The target was a superoxide dismutase from Geomicrobium, possibly a single domain of the protein.

Target sequence: MIAAVVIQSTVPVEASDPVTSQLVDRDGIPMGLVYLEPDDAGVRVHVSVSGLRPNTNYEFHFHEYAACDAPEFQSAGAYWNPDHESSSVAGELPNIRTDNDGRYSDSIVAEHASLIEGSINNPVLPAGSSLVLERSGARIACGTVEG

The site lay across a β-sheet face, where target Leu33, Tyr35 and His46 offered a packing surface. It was flanked by the target's Asp17–Pro18 loop and a polar stretch containing Asp99, Arg103, Ser105, Asp106 and Ser107.

Starting design, an 89-residue minibinder: MSKPIKIEIEISEKLKEKLGVEAQVRLSGPNSLLIIINRYPGSKSSSGLLLVDLKEIKDEKEFPLKVGDKELKVKVKKEKDKIKVEVSE

Modelled complex:
């Protein structure tokens, strides 16, 4: 006899949409999904990506513009740093490390960012930003972040 | 004009107790569900994400989902007045 837990919820269509970003590779092909939510230490960034090099560290940052023109993603601009701090860049995220299959499915925290409305360090409002996955100075994947 | 969509989430006691699995479901636009699966093994946390287009589901569809180091299955069922999301190994 196996017991199951049933959790029911009703979600009105007019509720605010979650903050998500679809990551595309240099060919513009979707290869990942990101979800942002508030965290006590900043912004929690949930990441599910695939098609990367196995067992490899990738850099991950918010970039200043909500634009992801493939293949180089130069339209994303520089690292997102609205308060211009050199030692605590708002767009900074921990690196991610892929598994044996070239996948990563976990969450990390952007410790210098905030989802508080009106915060200068909010990557979603008012103008949005982008998330860029990088390795060895090359931009591998990009997704826009907008409210 | 909008109306509520009833969403029912089913997770076995084994997944909740042994693997620390929890699930959230959010609407994303008019026809999509964002499904967030979290695991809390000990003090660590892991997550996996699915974005499901309900127009691509006739009756039900099962999705594999990696959450940390575990492979889970997420089944989305369309019923009369509700959507069921079932999480299993």

Every structure and binding outcome described here was computed rather than measured. Each variant carried substitutions in the binder and was compared with the running best, initially the starting design.

## Variant 1

Ile11→Val, Arg26→Ser and Lys66→Arg together were predicted to impair binding severely. Binder Arg26 had rested against target Pro18 and hydrogen-bonded to Tyr35, while binder Lys66 had formed a salt bridge with target Asp99. Serine may have been too short to replace Arg26, but the variant could not be placed reliably on the target and no substitution was isolated. The starting design was kept.

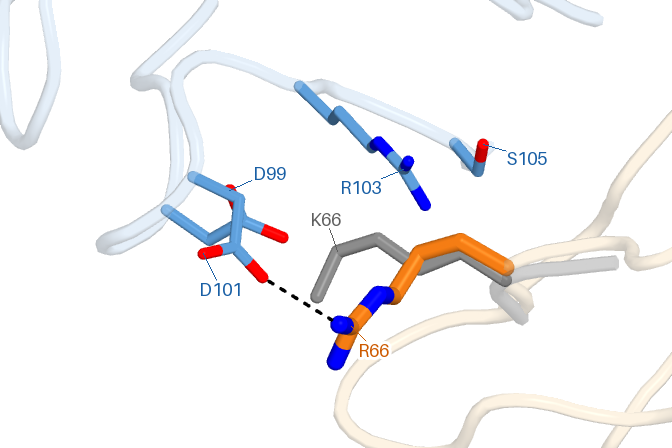
Lys66→Arg, with the old side chain gray, the new one orange, and target Asp99, Asp101, Arg103 and Ser105 blue. Each close-up shows one of several predicted models, with close polar atoms joined by dashes; the discussion ignores those that don't recur across predictions.

## Variant 2

Introduced into the running best, Ile5→Phe, Ile11→Thr and Leu49→Gly produced a large loss in predicted binding. The isoleucines had only grazed the target, whereas Leu49, on the binder's fourth strand, had nestled against target Leu33, Val34, Tyr35 and His46. Glycine presumably emptied that hydrophobic contact and loosened the strand, although no dependable complex emerged to check this.

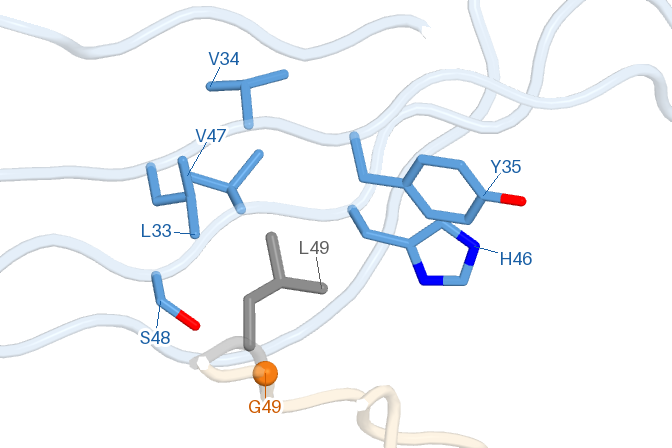
Leu49→Gly, overlaid on the earlier pose near target Leu33, Tyr35 and His46.

## Variant 3

Following Ile7→Leu, Glu13→Asp and Leu34→Phe, predicted binding was greatly reduced, and the binder's placement became uncertain. Of the replaced residues, only Leu34 on the third strand had been closely engaged, lying against target Pro18, Thr20 and Tyr35. A rigid aromatic ring may have crowded that space, though the accompanying substitutions could also have contributed.

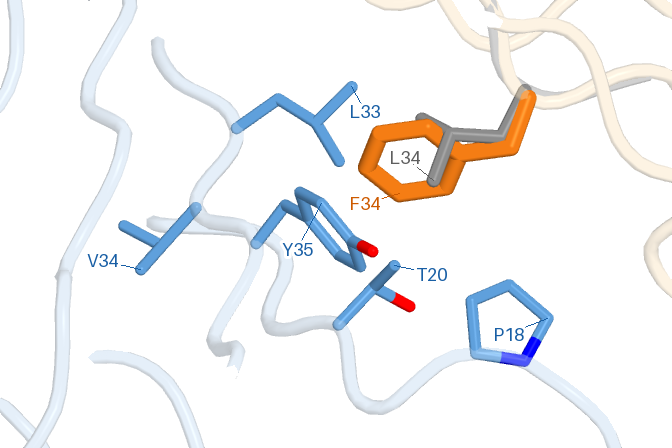
Leu34→Phe, overlaid on the earlier pose near target Pro18, Thr20 and Tyr35.

## Variant 4

Glu13→Ile made essentially no difference to predicted binding. On the binder's first helix, glutamate had brushed target Ala4, and isoleucine just as lightly skimmed target Val5, Val6 and Ile7. The added hydrophobic surface was apparently too little buried to matter, and the substitution was not kept.

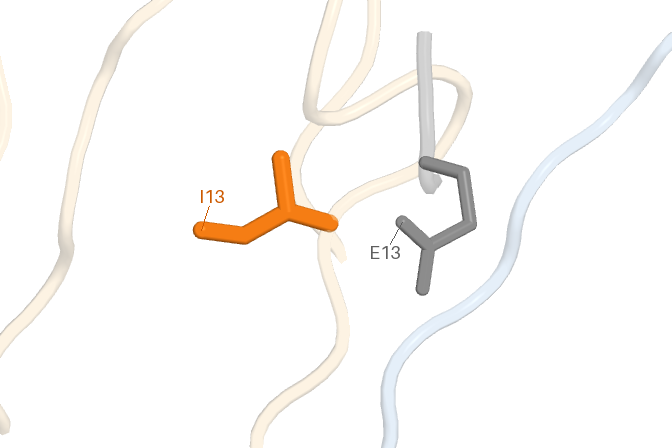
Glu13→Ile, with the old binder overlaid on the new pose and no target residue near enough to draw.

## Variant 5

Introduced together, Ile5→Tyr, Ile7→Leu and Leu49→Val produced a steep loss in modelled binding. Binder Ile5 and Ile7 had lightly touched the target's N-terminal segment, while binder Leu49 had sat against the patch around target Tyr35. With no trustworthy arrangement for the new complex, the contacts could not show whether one substitution or the combination was responsible.

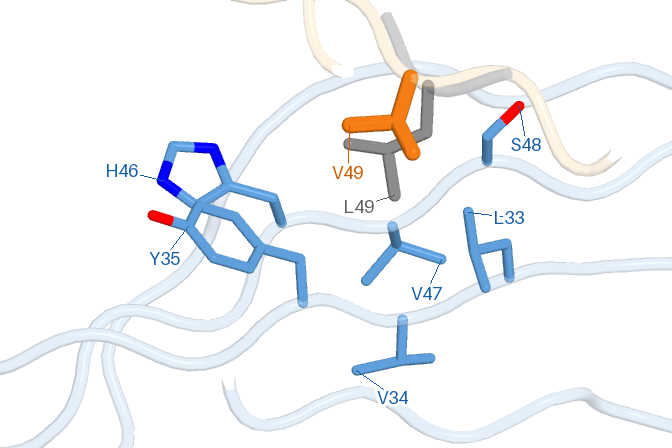
Leu49→Val beside target Leu33, Val34, Tyr35 and His46.

## Variant 6

Following Lys66→Tyr, predicted binding was greatly enhanced, and this variant became the running best. On the binder's fifth strand, lysine had paired with target Asp99 but also held its positive charge close to target Arg103. Tyrosine lay against Arg103 and kept the backbone hydrogen bond to target Ser105.

A neutral aromatic ring is a good partner for arginine, so relief of repulsion and better packing were plausible causes. The predicted gain came despite losing the Asp99 salt bridge, the salt bridge between binder Glu71 and target Arg103, and backbone hydrogen bonds from binder Ser47 and Leu49 to target Ser105 and Ser48, respectively.

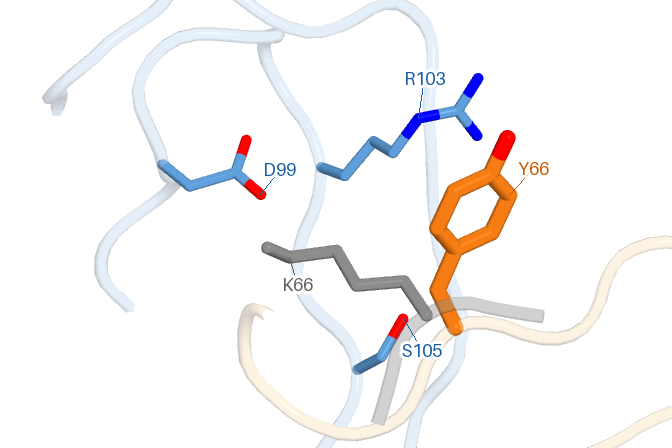
Lys66→Tyr beside target Asp99, Arg103 and Ser105.

## Variant 7

Lys3→Glu was predicted to leave binding about the same and was not carried forward. The lysine, in a loop near the binder's N-terminus, had scarcely reached target Val13, and glutamate made no persistent contact. The position seemed too peripheral for a charge reversal to register.

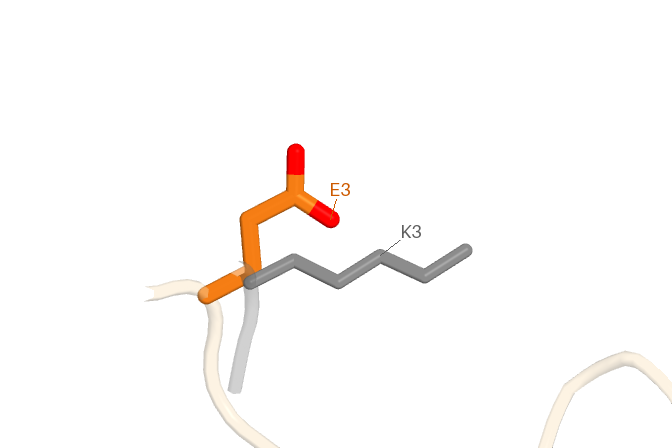
Lys3→Glu, with the old binder overlaid on the new pose and no target residue within drawing range.

## Variant 8

Introduced into the running best, Lys3→Glu, Leu27→Phe and Tyr66→Lys produced a large loss in computed binding. Binder Lys66 regained its salt bridge to target Asp99. On the binder's second strand, Leu27 had packed against target Val11 and Val13, whereas phenylalanine only grazed target Pro18. Undoing the beneficial tyrosine likely explained much of the loss, with a possible contribution from Phe27, since Lys3→Glu alone had been neutral.

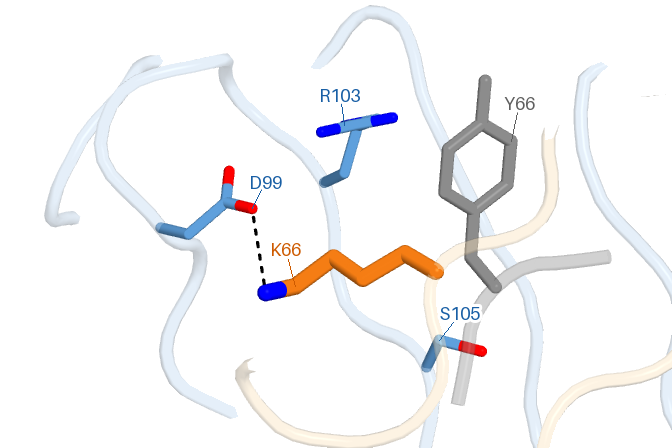
Tyr66→Lys beside target Asp99, Arg103 and Ser105.

## Variant 9

Following Lys6→Ser, Ile7→Ser and Arg26→Asn, modelled binding was sharply reduced and the binder shifted on the target. Binder Asn26 still met target Pro18 but lacked arginine's hydrogen bonds to target Tyr35 and the Ser16 backbone. Binder position 7 lost its backbone pairing with target Ser9 and moved from Val11 to Val13, while position 6 lost its faint contacts. Insufficient reach at position 26 and reduced hydrophobic bulk at position 7 were both plausible causes.

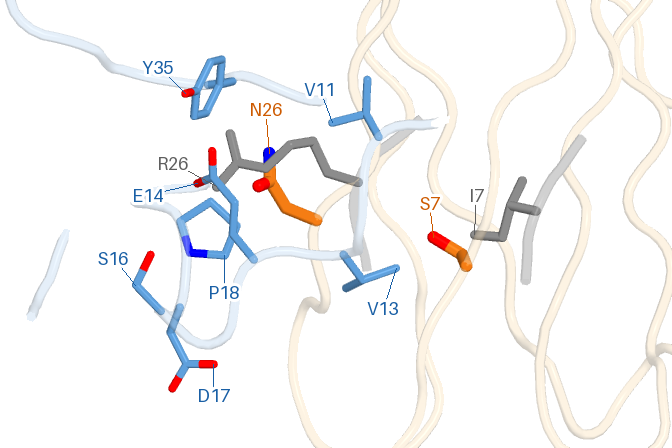
Arg26→Asn and Ile7→Ser near target Val11, Val13, Ser16, Pro18 and Tyr35.

## Variant 10

Glu13→Arg, Gln24→Met and Leu49→Tyr were predicted to impair binding severely. In the running best, binder Glu13 had leaned on target Val5, and binder Gln24 had only skimmed target Tyr35. Tyrosine may have been too large for the space that binder Leu49 occupied among target Leu33, Tyr35 and His46, but no reliable complex was available to confirm this.

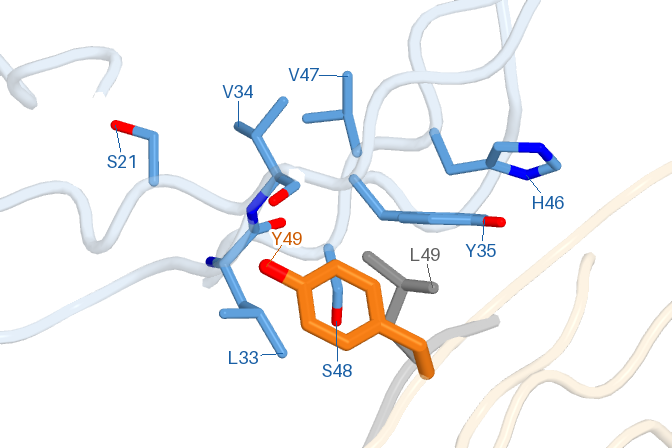
Leu49→Tyr, overlaid on the earlier pose near target Leu33, Tyr35, His46 and Ser48.

## Variant 11

Introduced alone into the running best, Ser47→Lys produced a large loss in predicted binding and left no convincing bound arrangement. This binder loop serine had hydrogen-bonded to target His46 and engaged the backbone of target Asp106 through both its side chain and its backbone. A long, positive side chain probably fitted poorly into that compact polar network, and nearby target Arg44 may have repelled it.

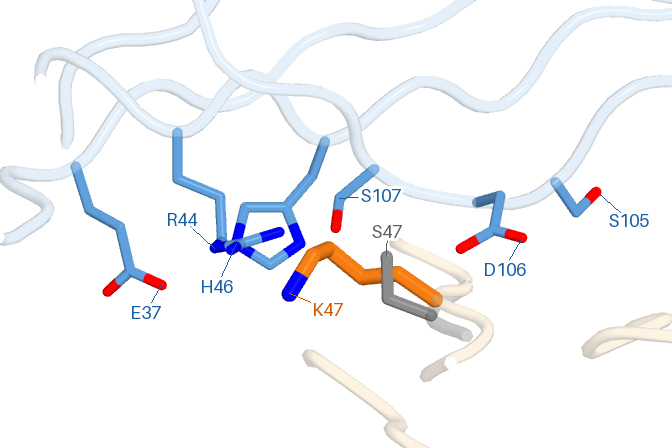
Ser47→Lys, overlaid on the earlier pose near target Arg44, His46 and Asp106.

## Variant 12

Following Glu10→Arg, computed binding was essentially unaltered. Both residues, on the binder's first strand, rested against target Val6. The contact probably relied on the aliphatic stretch that both side chains possess, making the charge unimportant. Glu10 was retained.

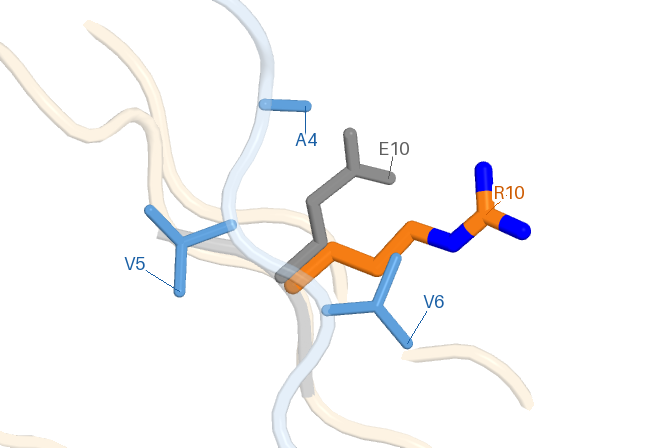
Glu10→Arg beside target Ala4, Val5 and Val6.

## Variant 13

Ile11→Leu, Leu27→Phe and Leu34→Met were predicted to weaken binding greatly. The binder shifted, with position 11 losing its backbone pairing to target Val5 and position 27 leaving target Val11 and Val13. Binder Met34 touched target Thr20 and Leu33 but gave up leucine's contacts with Pro18 and Tyr35. Binder Ser28 also left target Pro18. The altered shapes seemed to disturb the fit despite remaining hydrophobic, though their separate effects were unresolved.

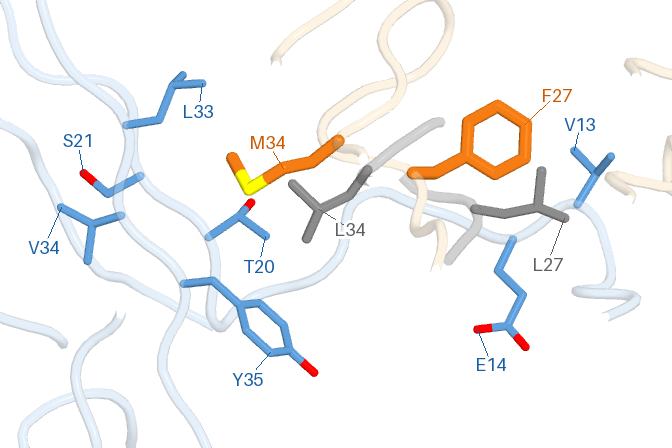
Leu34→Met and Leu27→Phe near target Val13, Thr20, Leu33 and Tyr35.

## Variant 14

Added to the running best, Glu13→Ile, Val25→Phe and Ser47→Leu produced a steep drop in predicted binding. Binder Leu47 made a backbone hydrogen bond to target Ser105 in place of serine's bonds to His46 and Asp106. Binder Ile13 only brushed target Val5, and binder Phe25 had no lasting contact. Losing the polar network was a likely cause, although the bulkier Phe25 might also have disturbed the binder's fold.

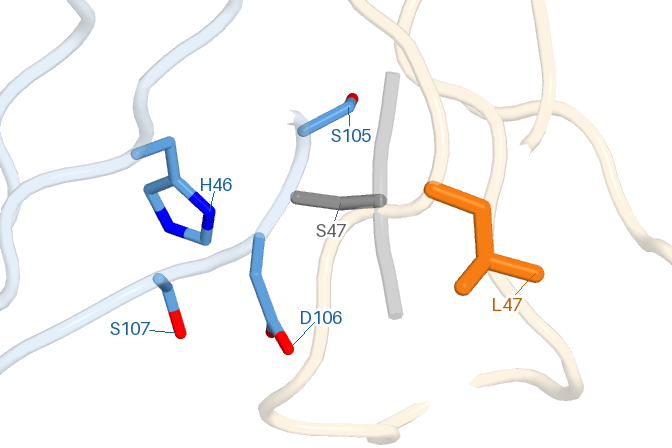
Ser47→Leu beside target His46, Ser105, Asp106 and Ser107.

## Variant 15

Following Glu10→Ile, Ile36→Leu and Leu49→Glu, modelled binding was greatly reduced, with no well-defined complex. Binder Glu10 had contacted target Val6, and binder Ile36 and Leu49 had both pressed against target Tyr35. Burying a carboxylate on that largely nonpolar patch would be costly, which made Glu49 a reasonable but unproven suspect.

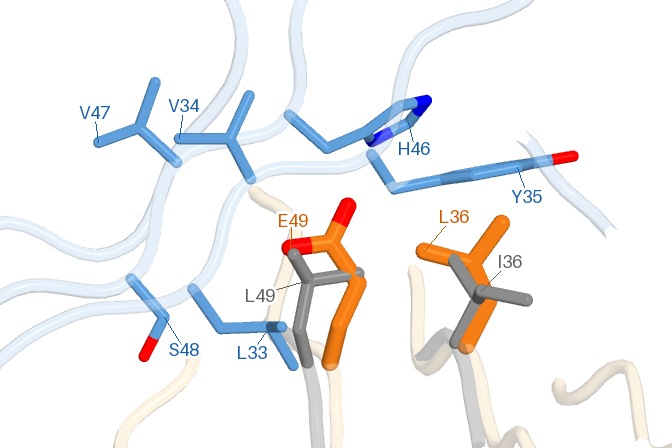
Leu49→Glu and Ile36→Leu, overlaid on the earlier pose near target Leu33, Tyr35 and His46.

## Variant 16

Arg26→Lys, Ser47→Asp and Leu49→Val together were predicted to improve binding, and all three were carried forward. Binder Lys26 preserved the contact with target Pro18 and the hydrogen bond to Tyr35, though not the bond to Ser16. Binder Val49 still covered target Leu33, Tyr35 and His46, suggesting that any harm valine did in variant 5 depended on its context.

Binder Asp47 settled against target His46, Asp106 and Ser107 and gained a hydrogen bond to Ser107, despite the like charge of Asp106. Target Asp106 also acquired a hydrogen bond from binder Ser46 and a salt bridge with binder Arg39, which came near the positive target Arg44. This reorganized network may have outweighed the repulsions and the lost backbone bonds at binder Ile7 and Tyr66, but no single substitution could be credited.

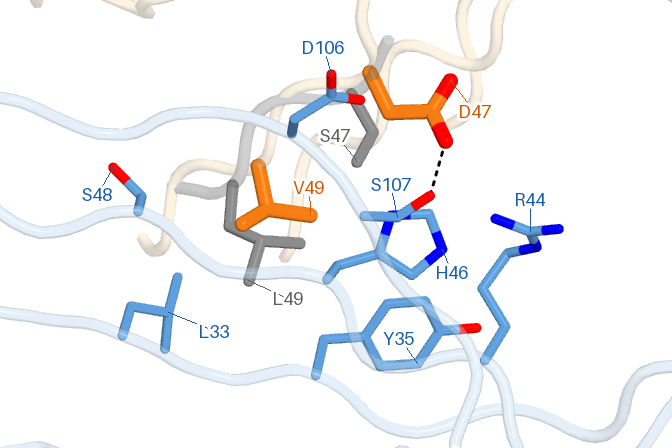
Ser47→Asp and Leu49→Val near target Leu33, Tyr35, His46, Asp106 and Ser107.

## The final design

Variant 16 was the best overall, differing from the start by Arg26→Lys, Ser47→Asp, Leu49→Val and Lys66→Tyr. It was predicted to bind far better than the starting design, and its interface was modelled with confidence.

Final sequence: MSKPIKIEIEISEKLKEKLGVEAQVKLSGPNSLLIIINRYPGSKSSDGVLLVDLKEIKDEKEFPLYVGDKELKVKVKKEKDKIKVEVSE

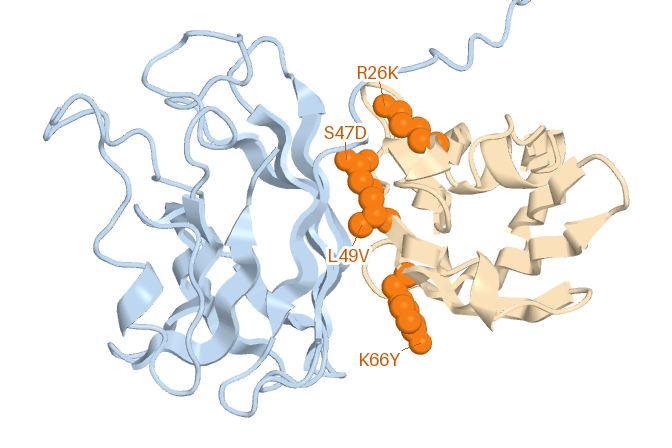
The final complex, with the target pale blue, the binder pale orange and side chains that differ from the start shown as orange spheres.

## What the target wanted from a binder

The predictions favored medium-sized aliphatic residues at binder positions 34, 36 and 49, packed around target Tyr35. Leucine or valine served at 49, depending on context. Position 26 appeared to need a long hydrogen-bond donor, arginine or lysine, to lie along target Pro18 and reach Tyr35.

On the polar side, the models favored a short hydrogen-bonding residue at binder position 47, either serine or, in the final combination, aspartate. Binder Arg39 and Ser46 engaged target Asp106, and binder Gly68 paired with the backbone of target Ser105. The clearest isolated gain in the predictions came from tyrosine at binder position 66, against target Arg103. Single substitutions at binder positions 3, 10 and 13 made little difference.

The predictions argued most directly against lysine at binder positions 47 and 66. With less certainty, because these came in combinations, they also disfavored short side chains at 26, phenylalanine at 27, phenylalanine or methionine at 34, leucine at 47, and glycine, tyrosine or glutamate at 49.